The target is a bacterial YgiT-type zinc finger domain-containing protein.

Target sequence: MKITKSHNLCPLCGGTKKKGKTIFAVDLGFGVVVVREVPATVCSQCGADWIGDSVAKKLEKIVEEARKRHNLVEVMSLSK

Starting nanobody, numbered sequentially along the chain: EVQLVESGGGLVQPGGSLRLSCTTSTSISSLYSIGWYRQAPGKQRELVASIKIGQPNRYADSMKGRFTISRDNARNTVFLEMNNLTTEDTAVYYCNAGLINSGGSTEYYWGQGTQVTVSS

Co-folded model of the target and the binder:
């Protein structure tokens, strides 16, 4: 990992990245899962975001369980 | 590992219109995000428009009302319709896709770009 002044800059548009929240959604074919309040690094200019490894593992588990339930729509929040 | 191919660029007079296309190597419904950026000579690359599932389409303020992003999932294609073009819209336009890879990291992929030139 490089330590530079530019690590806070968005590689897409050059804006400033900062800690924030995003929405993760996935279409499973039989249904849709939406997870709100997902911690991410978010570009303040273009809105691109990056979800880190530990949060992504939680999302994978949520999706895995949703595949078993086969609901048409699931919406939940990580902030609880 | 996502391949993006843009088309539809070219030379157009001020006030004219163009439609850009971007075809993806993977299903658009499996992408985290897809959209368009542009870069004019000597300027920073800027967002034009993007689609992120579960969120409203996003447009840069200067493009809202003139540009429309849309998609055709069956053809794995995203479009940018550009109307009322001015010389300030001259740039290379890039398709960009975001994917959350196995292992959790969000990664972004670029196409090669298509040139749009607005000149009388």
């Amino acid at each position: 990992m490089k330590i530079t002044k530019s690590h806070n800059l968005c590689p897409l548009c050059g804006g400033t990245k900062k800690k924030g929240k995003t929405i993760f959604a996935v279409d499973l074919g039989f249904g849709v899962v939406v997870v709100r309040e997902v911690p991410a690094t978010v570009c303040s200019q273009c809105g691109a975001d990056w979800i880190g490894d530990s949060v992504a593992k939680k999302l994978e588990k949520i999706v895995e369980e949703a595949r078993k339930r086969h609901n048409l729509v699931e919406v939940m929040s990580l902030s609880k | 590992e996502v391949q993006l191919v843009e088309s539809g660029g070219g030379l157009v007079q001020p006030g004219g219109s163009l439609r850009l296309s971007c075809t993806t190597s993977t299903s658009i419904s499996s992408l985290y995000s897809i959209g368009w950026y542009r870069q004019a000579p000597g300027k920073q690359r800027e967002l034009v428009a993007s689609i992120k599932i579960g969120q409203p389409n996003r447009y840069a303020d200067s493009m809202k009302g003139r540009f429309t992003i849309s998609r055709d999932n069956a053809r794995n294609t995203v479009f940018l319709e550009m109307n009322n073009l001015t010389t300030e819209d001259t740039a290379v336009y890039y398709c960009n896709a975001g994917l959350i890879n196995s292992g959790g990291s969000t990664e972004y992929y670029w196409g090669q770009g298509t040139q749009v030139t607005v000149s009388s």

All structures and binding effects described here were predicted by computer, not measured.

## Design 1: I100M

Next to the starting nanobody, the I100M variant was predicted to bind equally well. In CDR3, isoleucine lay against target F24, and methionine also reached target I51. The extra hydrophobic contact brought no clear benefit, so isoleucine stayed.

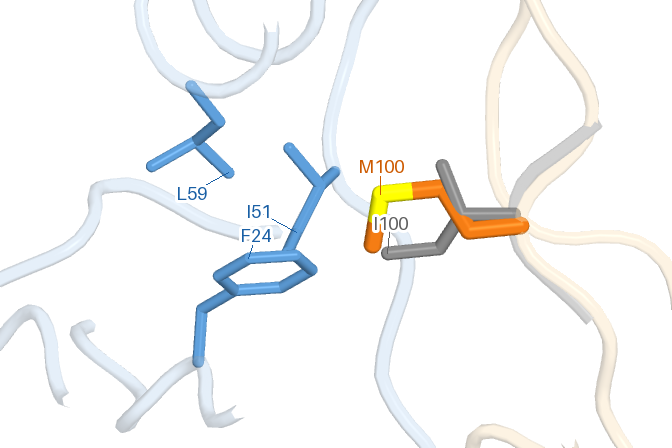
I100M near target F24, I51 and L59, with the old side chain gray, the new one orange and target residues blue. Only one of the repeated predictions is pictured each time, with dashes for its possible hydrogen bonds; the text follows the consensus of the predictions, so the two can differ.

## Design 2: S102N, G104S, S105D

Modeling suggested that S102N, G104S and S105D together left binding about the same. CDR3 positions 102 and 104 still only grazed the target. D105, unlike serine, settled against target W50 and G52 and hydrogen-bonded to I51, G52 and D53. Despite these contacts, nothing was carried forward.

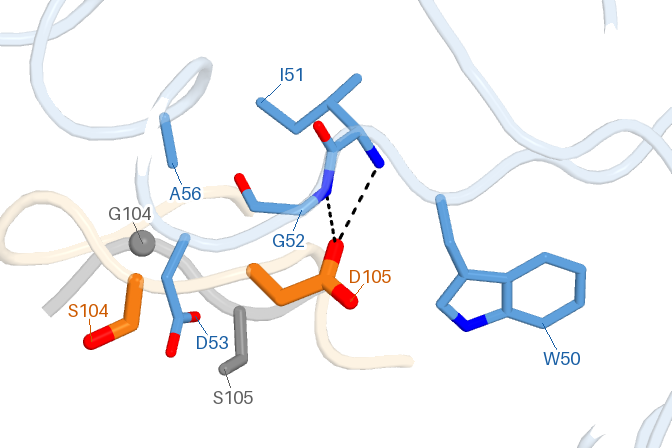
S105D and G104S beside target W50, I51, G52, D53 and A56.

## Design 3: S105G

When S105G was introduced, predicted binding improved. Serine had only brushed target I51 and D53, whereas glycine's backbone hydrogen-bonded to D53. Removing the side chain probably let the loop fit more closely. This variant became the working design.

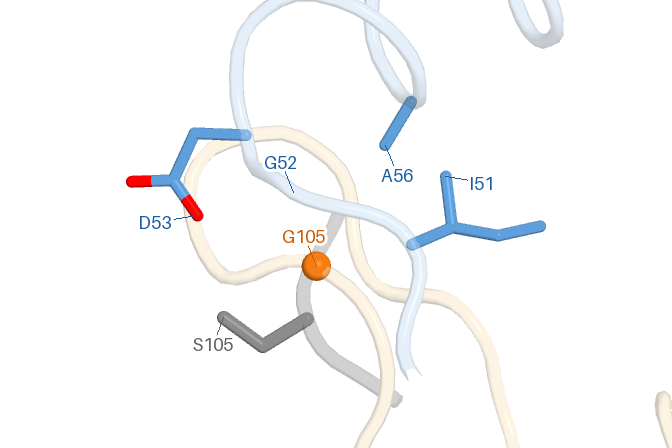
S105G near target I51, G52, D53 and A56.

## Design 4: Y32H, I53L, S102L

Next to the working design, the Y32H, I53L and S102L variant bound better in the model. In CDR1, H32 gave up tyrosine's packing with target F24 and I51 but hydrogen-bonded to T22 as well as D49. In CDR2, L53 extended its contact from target A25 to I23 and F24.

L102 traded serine's hydrogen bond to target E60 for packing against F24, L59, E60 and V63, plausibly burying hydrophobic surface. Binder G105 and T106 lost backbone bonds to target D53 and I51. All three replacements were kept, with their individual contributions unresolved.

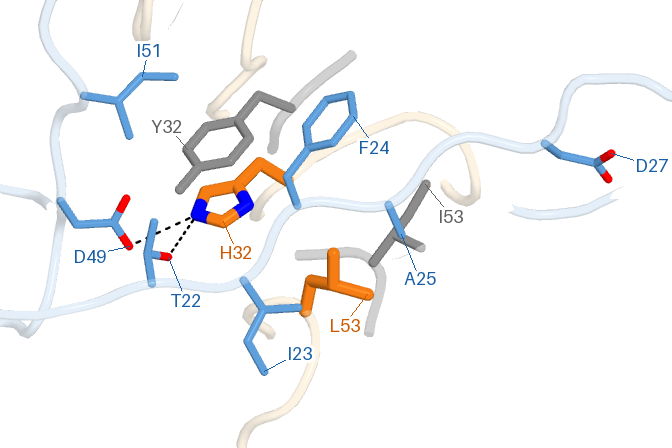
Y32H and I53L among target T22, I23, F24, A25, D27, D49 and I51.

## Design 5: G105M, Y108R

The modeled complex suggested that G105M with Y108R loosened binding. M105 found no lasting contact. R108 kept tyrosine's hydrogen bond to the target D49 backbone and its contacts with L12 and W50, but no longer rested against A48 or D49. Arginine may cover this largely nonpolar patch less well than a ring, though either replacement could be responsible. Both were discarded.

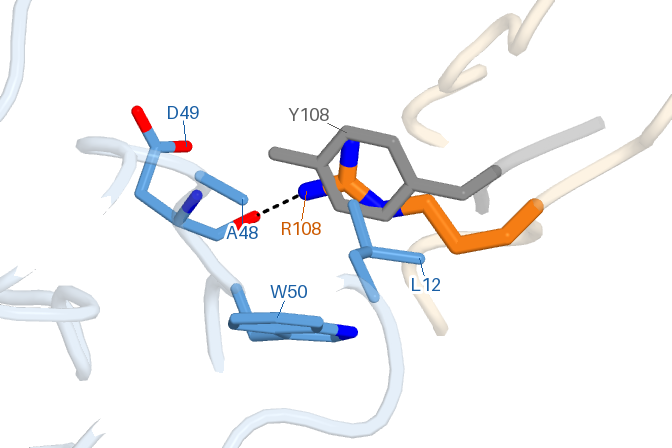
Y108R beside target L12, A48, D49 and W50.

## Design 6: L53Y, G103P

Introducing L53Y and G103P improved predicted binding. Y53 retained target I23 and A25 but released F24. P103 exchanged glycine's backbone bond with target A56 for contact with K57. Binder L102 shifted from target V63 to A56, G104 bonded to target D53, and T106 regained its backbone pairing with target I51. Proline may have steadied CDR3, although it was not tested alone. Both replacements joined the working design.

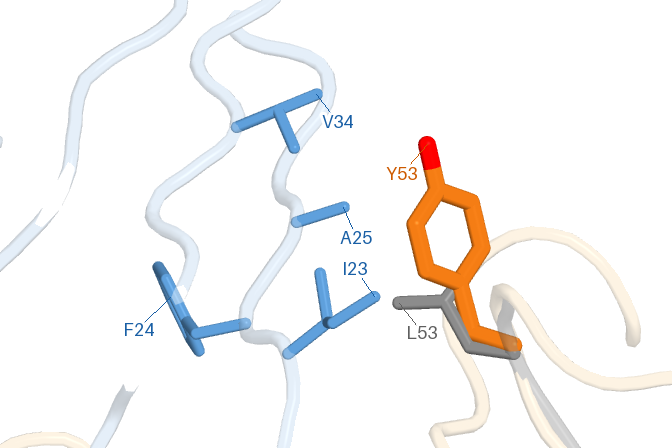
L53Y near target I23, F24, A25 and V34.

## Design 7: R58L

The R58L variant was predicted to bind about as well as the working design. This CDR2 arginine hydrogen-bonded to the backbone of target Q45 and C46, while leucine merely skimmed C46. Those bonds apparently added little net strength, but arginine was retained.

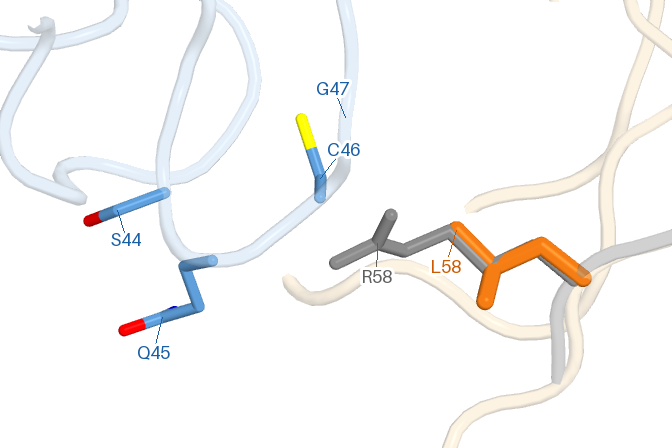
R58L beside target S44, Q45, C46 and G47.

## Design 8: S50E, I100W, L102E

Modeling suggested that S50E, I100W and L102E greatly loosened binding. E50 in CDR2 just reached target C46, and W100 kept isoleucine's partners, target F24 and I51. E102 lost leucine's contacts with target F24, A56 and L59 and sat near the like-charged E60. Repulsion and lost packing probably contributed, and the set was dropped.

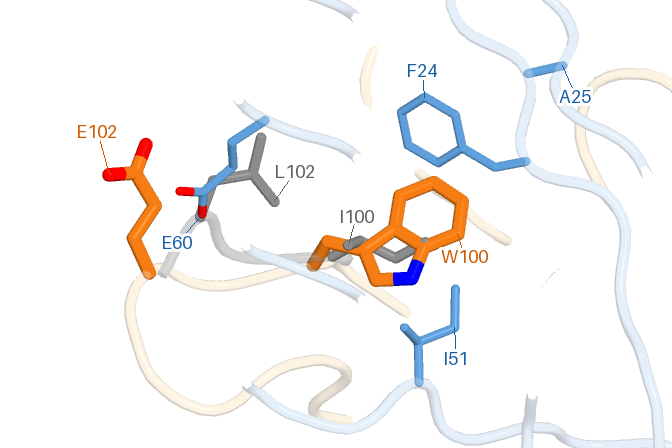
L102E and I100W near target F24, A25, I51 and E60, with the old binder superimposed on the new pose.

## Design 9: L102K, G104I

When L102K and G104I were introduced, predicted binding weakened. K102 contacted only target E60, forming no salt bridge, and I104 lost glycine's backbone bond to target D53. Binder H32 also lost its bond to target T22. Opposite charge at 102 did not appear to substitute for hydrophobic packing, and neither replacement was kept.

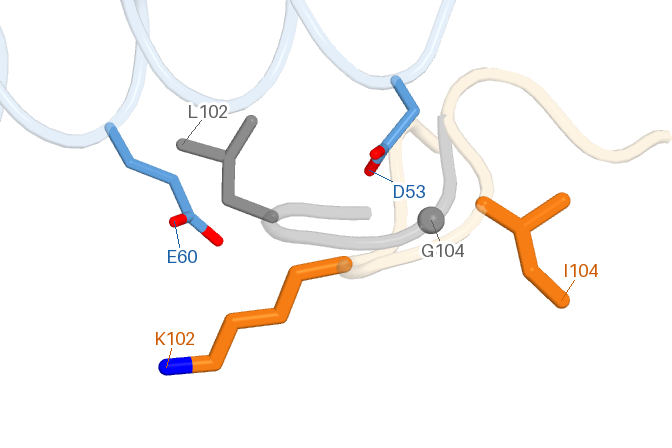
L102K and G104I near target D53 and E60, with the old binder overlaid on the new pose.

## Design 10: H32Y, L102W

Next to the working design, the H32Y and L102W variant bound worse in the model. Y32 kept histidine's hydrogen bonds and regained target F24 and I51. W102 touched target A56 and E60 but lost F24 and L59, suggesting that its large ring could not fit where leucine did. The pair was set aside.

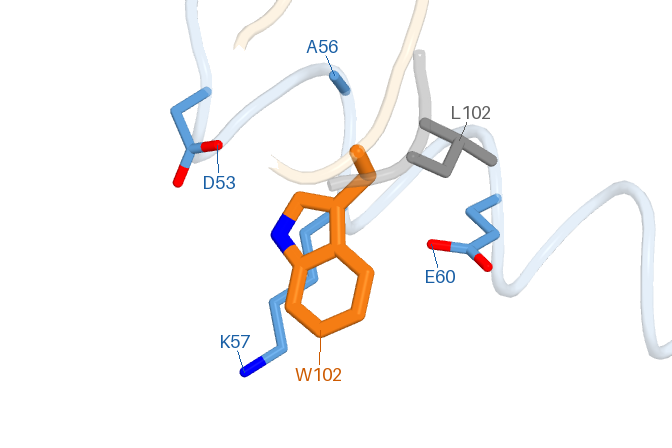
L102W near target D53, A56, K57 and E60, with the old binder superimposed on the new pose.

## Design 11: G105I

The modeled complex suggested that G105I loosened binding. Isoleucine, like glycine, made only glancing contact, but its neighbors suffered: binder G104 lost its bond to target D53, and T106 its backbone pairing with target I51. A bulky, branched side chain probably displaced the loop, so glycine stayed.

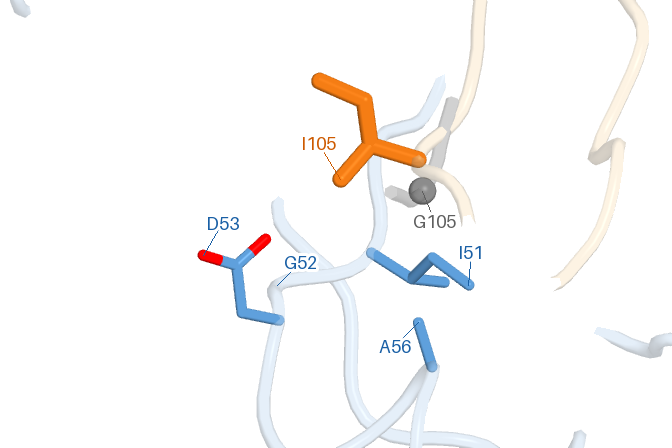
G105I beside target I51, G52, D53 and A56.

## Design 12: T106A, Y108E

With T106A and Y108E introduced, predicted binding fell sharply. Binder T106 and Y108 had both leaned on target W50 and bonded to the backbone on either side, at I51 and D49. The variant could not be placed reliably on the target, so its contacts were unknown. It was not adopted.

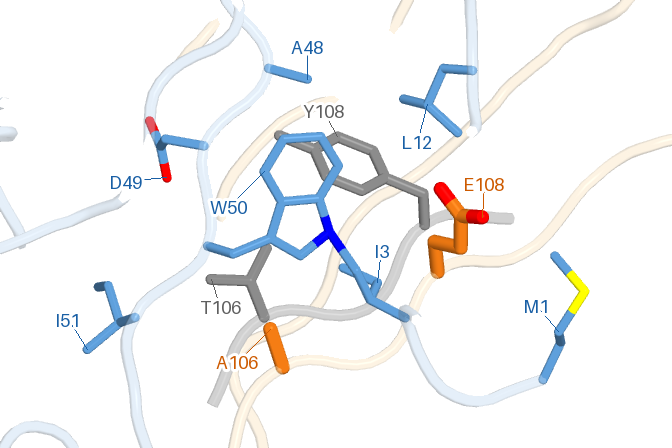
Y108E and T106A with target M1, I3, L12, A48, D49, W50 and I51.

## Design 13: L102P, G105I

The L102P and G105I variant was predicted to bind worse than the working design. Of leucine's target partners, P102 retained only F24. The bonds lost in design 11 disappeared again, so G105I might explain the decline without proline. Both replacements were dropped.

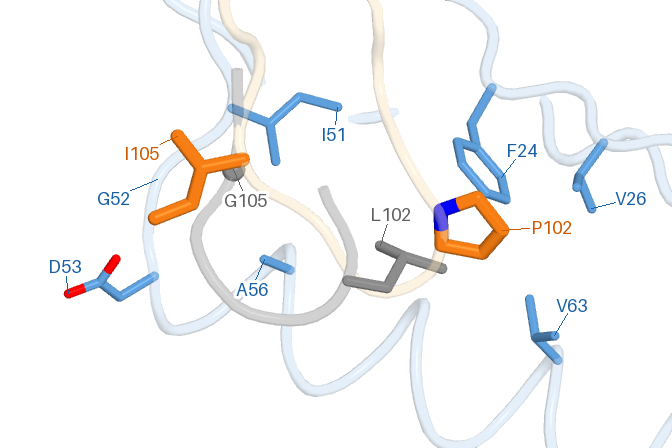
L102P and G105I near target F24, V26, I51, G52, D53, A56 and V63.

## Design 14: P103R, T106F

Modeling suggested that P103R with T106F loosened binding considerably. R103 lost proline's contact with target K57 and found no other. F106 lay against target D49, W50 and I51, but threonine's hydrogen bonds to I51 vanished, as did binder G104's bond to target D53. Added packing apparently could not compensate, and neither replacement was kept.

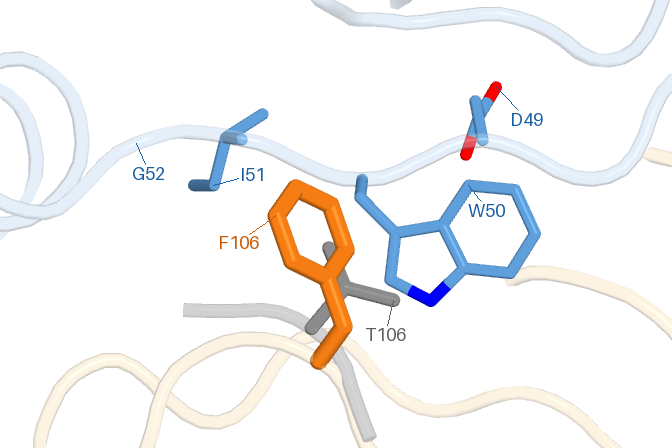
T106F beside target D49, W50, I51 and G52.

## Design 15: H32V, Y108L

When H32V and Y108L were introduced, predicted binding weakened greatly. Both original residues had hydrogen-bonded to target D49, which aliphatic side chains cannot do. The modeled complex was too uncertain to test that explanation, and the pair was discarded.

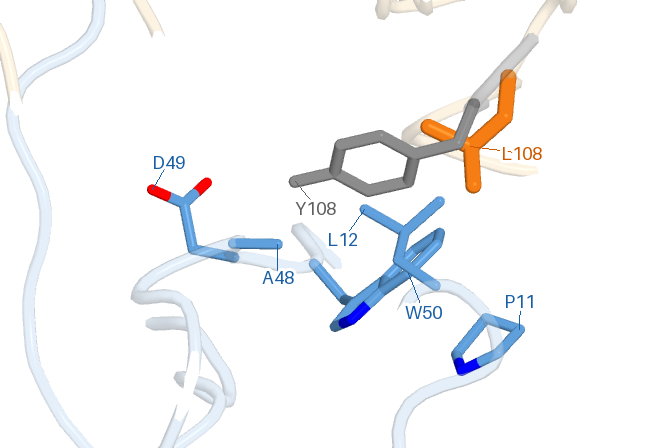
Y108L with target P11, L12, A48, D49 and W50.

## Design 16: H32N, G104L, T106R

Next to the working design, the H32N, G104L and T106R variant bound far worse in the model. N32 lost the bonds to target T22 and D49, and L104 the bond to target D53. R106 formed a salt bridge with target D49 and bonded to the I23 backbone, but abandoned I51. The new polar contacts seemingly did not repay these losses, so the working design stood.

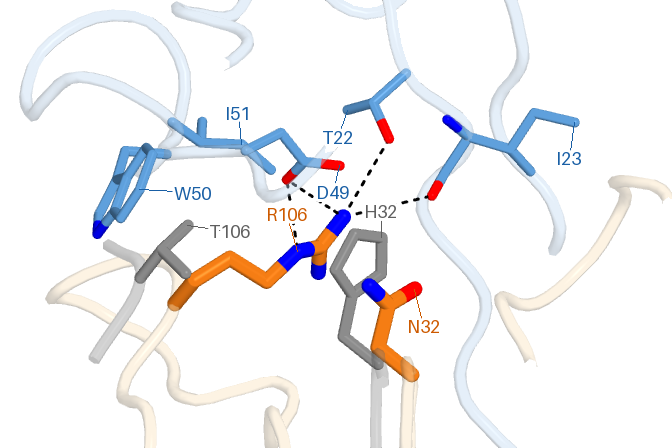
T106R and H32N among target T22, I23, D49, W50 and I51.

## Design 17: H32N, R58K, P103G

The modeled complex suggested that H32N, R58K and P103G greatly loosened binding. N32 again lacked histidine's bonds, G103 left target K57, and binder G104 let go of target D53. K58 touched target C46 without arginine's hydrogen bonds. Since design 7 had tolerated losing those, the other replacements were likelier causes. None was kept.

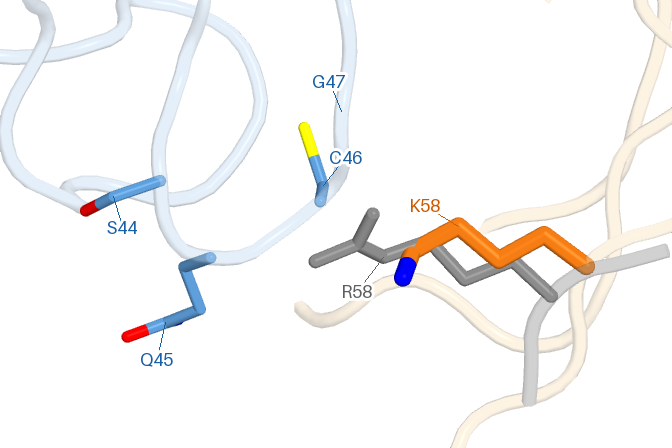
R58K beside target S44, Q45, C46 and G47.

## Design 18: S50N

Introducing S50N left predicted binding essentially unchanged. Neither serine nor asparagine engaged the target consistently, which probably explains the tolerance. Serine remained.

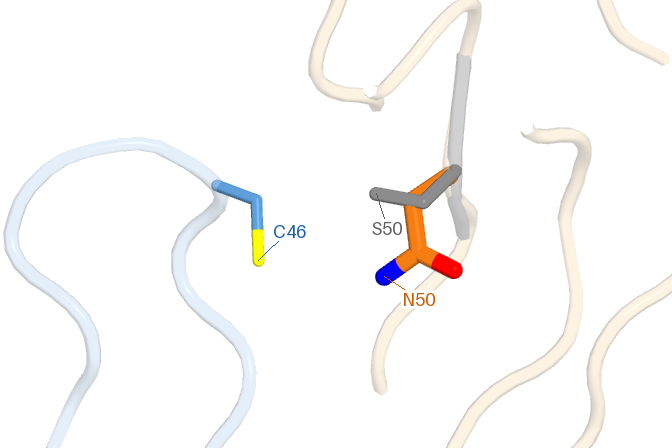
S50N near target C46.

## What the predictions favor

Design 6 was the best overall, with a confidently modeled interface and far better predicted binding than the start. It carried Y32H, I53Y, S102L, G103P and S105G.

Final sequence: EVQLVESGGGLVQPGGSLRLSCTTSTSISSLHSIGWYRQAPGKQRELVASIKYGQPNRYADSMKGRFTISRDNARNTVFLEMNNLTTEDTAVYYCNAGLINLPGGTEYYWGQGTQVTVSS

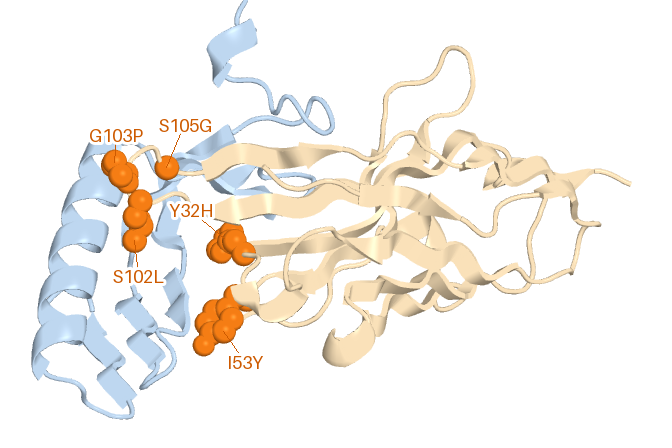
The final complex, with the target pale blue, the binder pale orange and side chains differing from the start as orange spheres.

The predictions favored a binder that gripped the target strand around D49, W50 and I51. That meant a small hydrogen-bonding threonine at binder position 106, an aromatic tyrosine at 108, histidine at 32 bonding to target T22 and D49, and K52 pairing with D49's charge. Binder Y37, R45, L47 and W110, never varied, held the target loops around L12 and C46.

Hydrophobic side chains suited the neighboring surface: binder Y53 against target I23 and A25, isoleucine or methionine at 100 against F24, and leucine at 102 between F24 and the target helix. The CDR3 turn fared best with P103, G104 and G105, while positions 50 and 58 tolerated some change.

The predictions argued against bulk at 105 and, from combined replacements only, against bulk at 104, charged or oversized residues at 102, valine or asparagine at 32, and replacing T106 or Y108.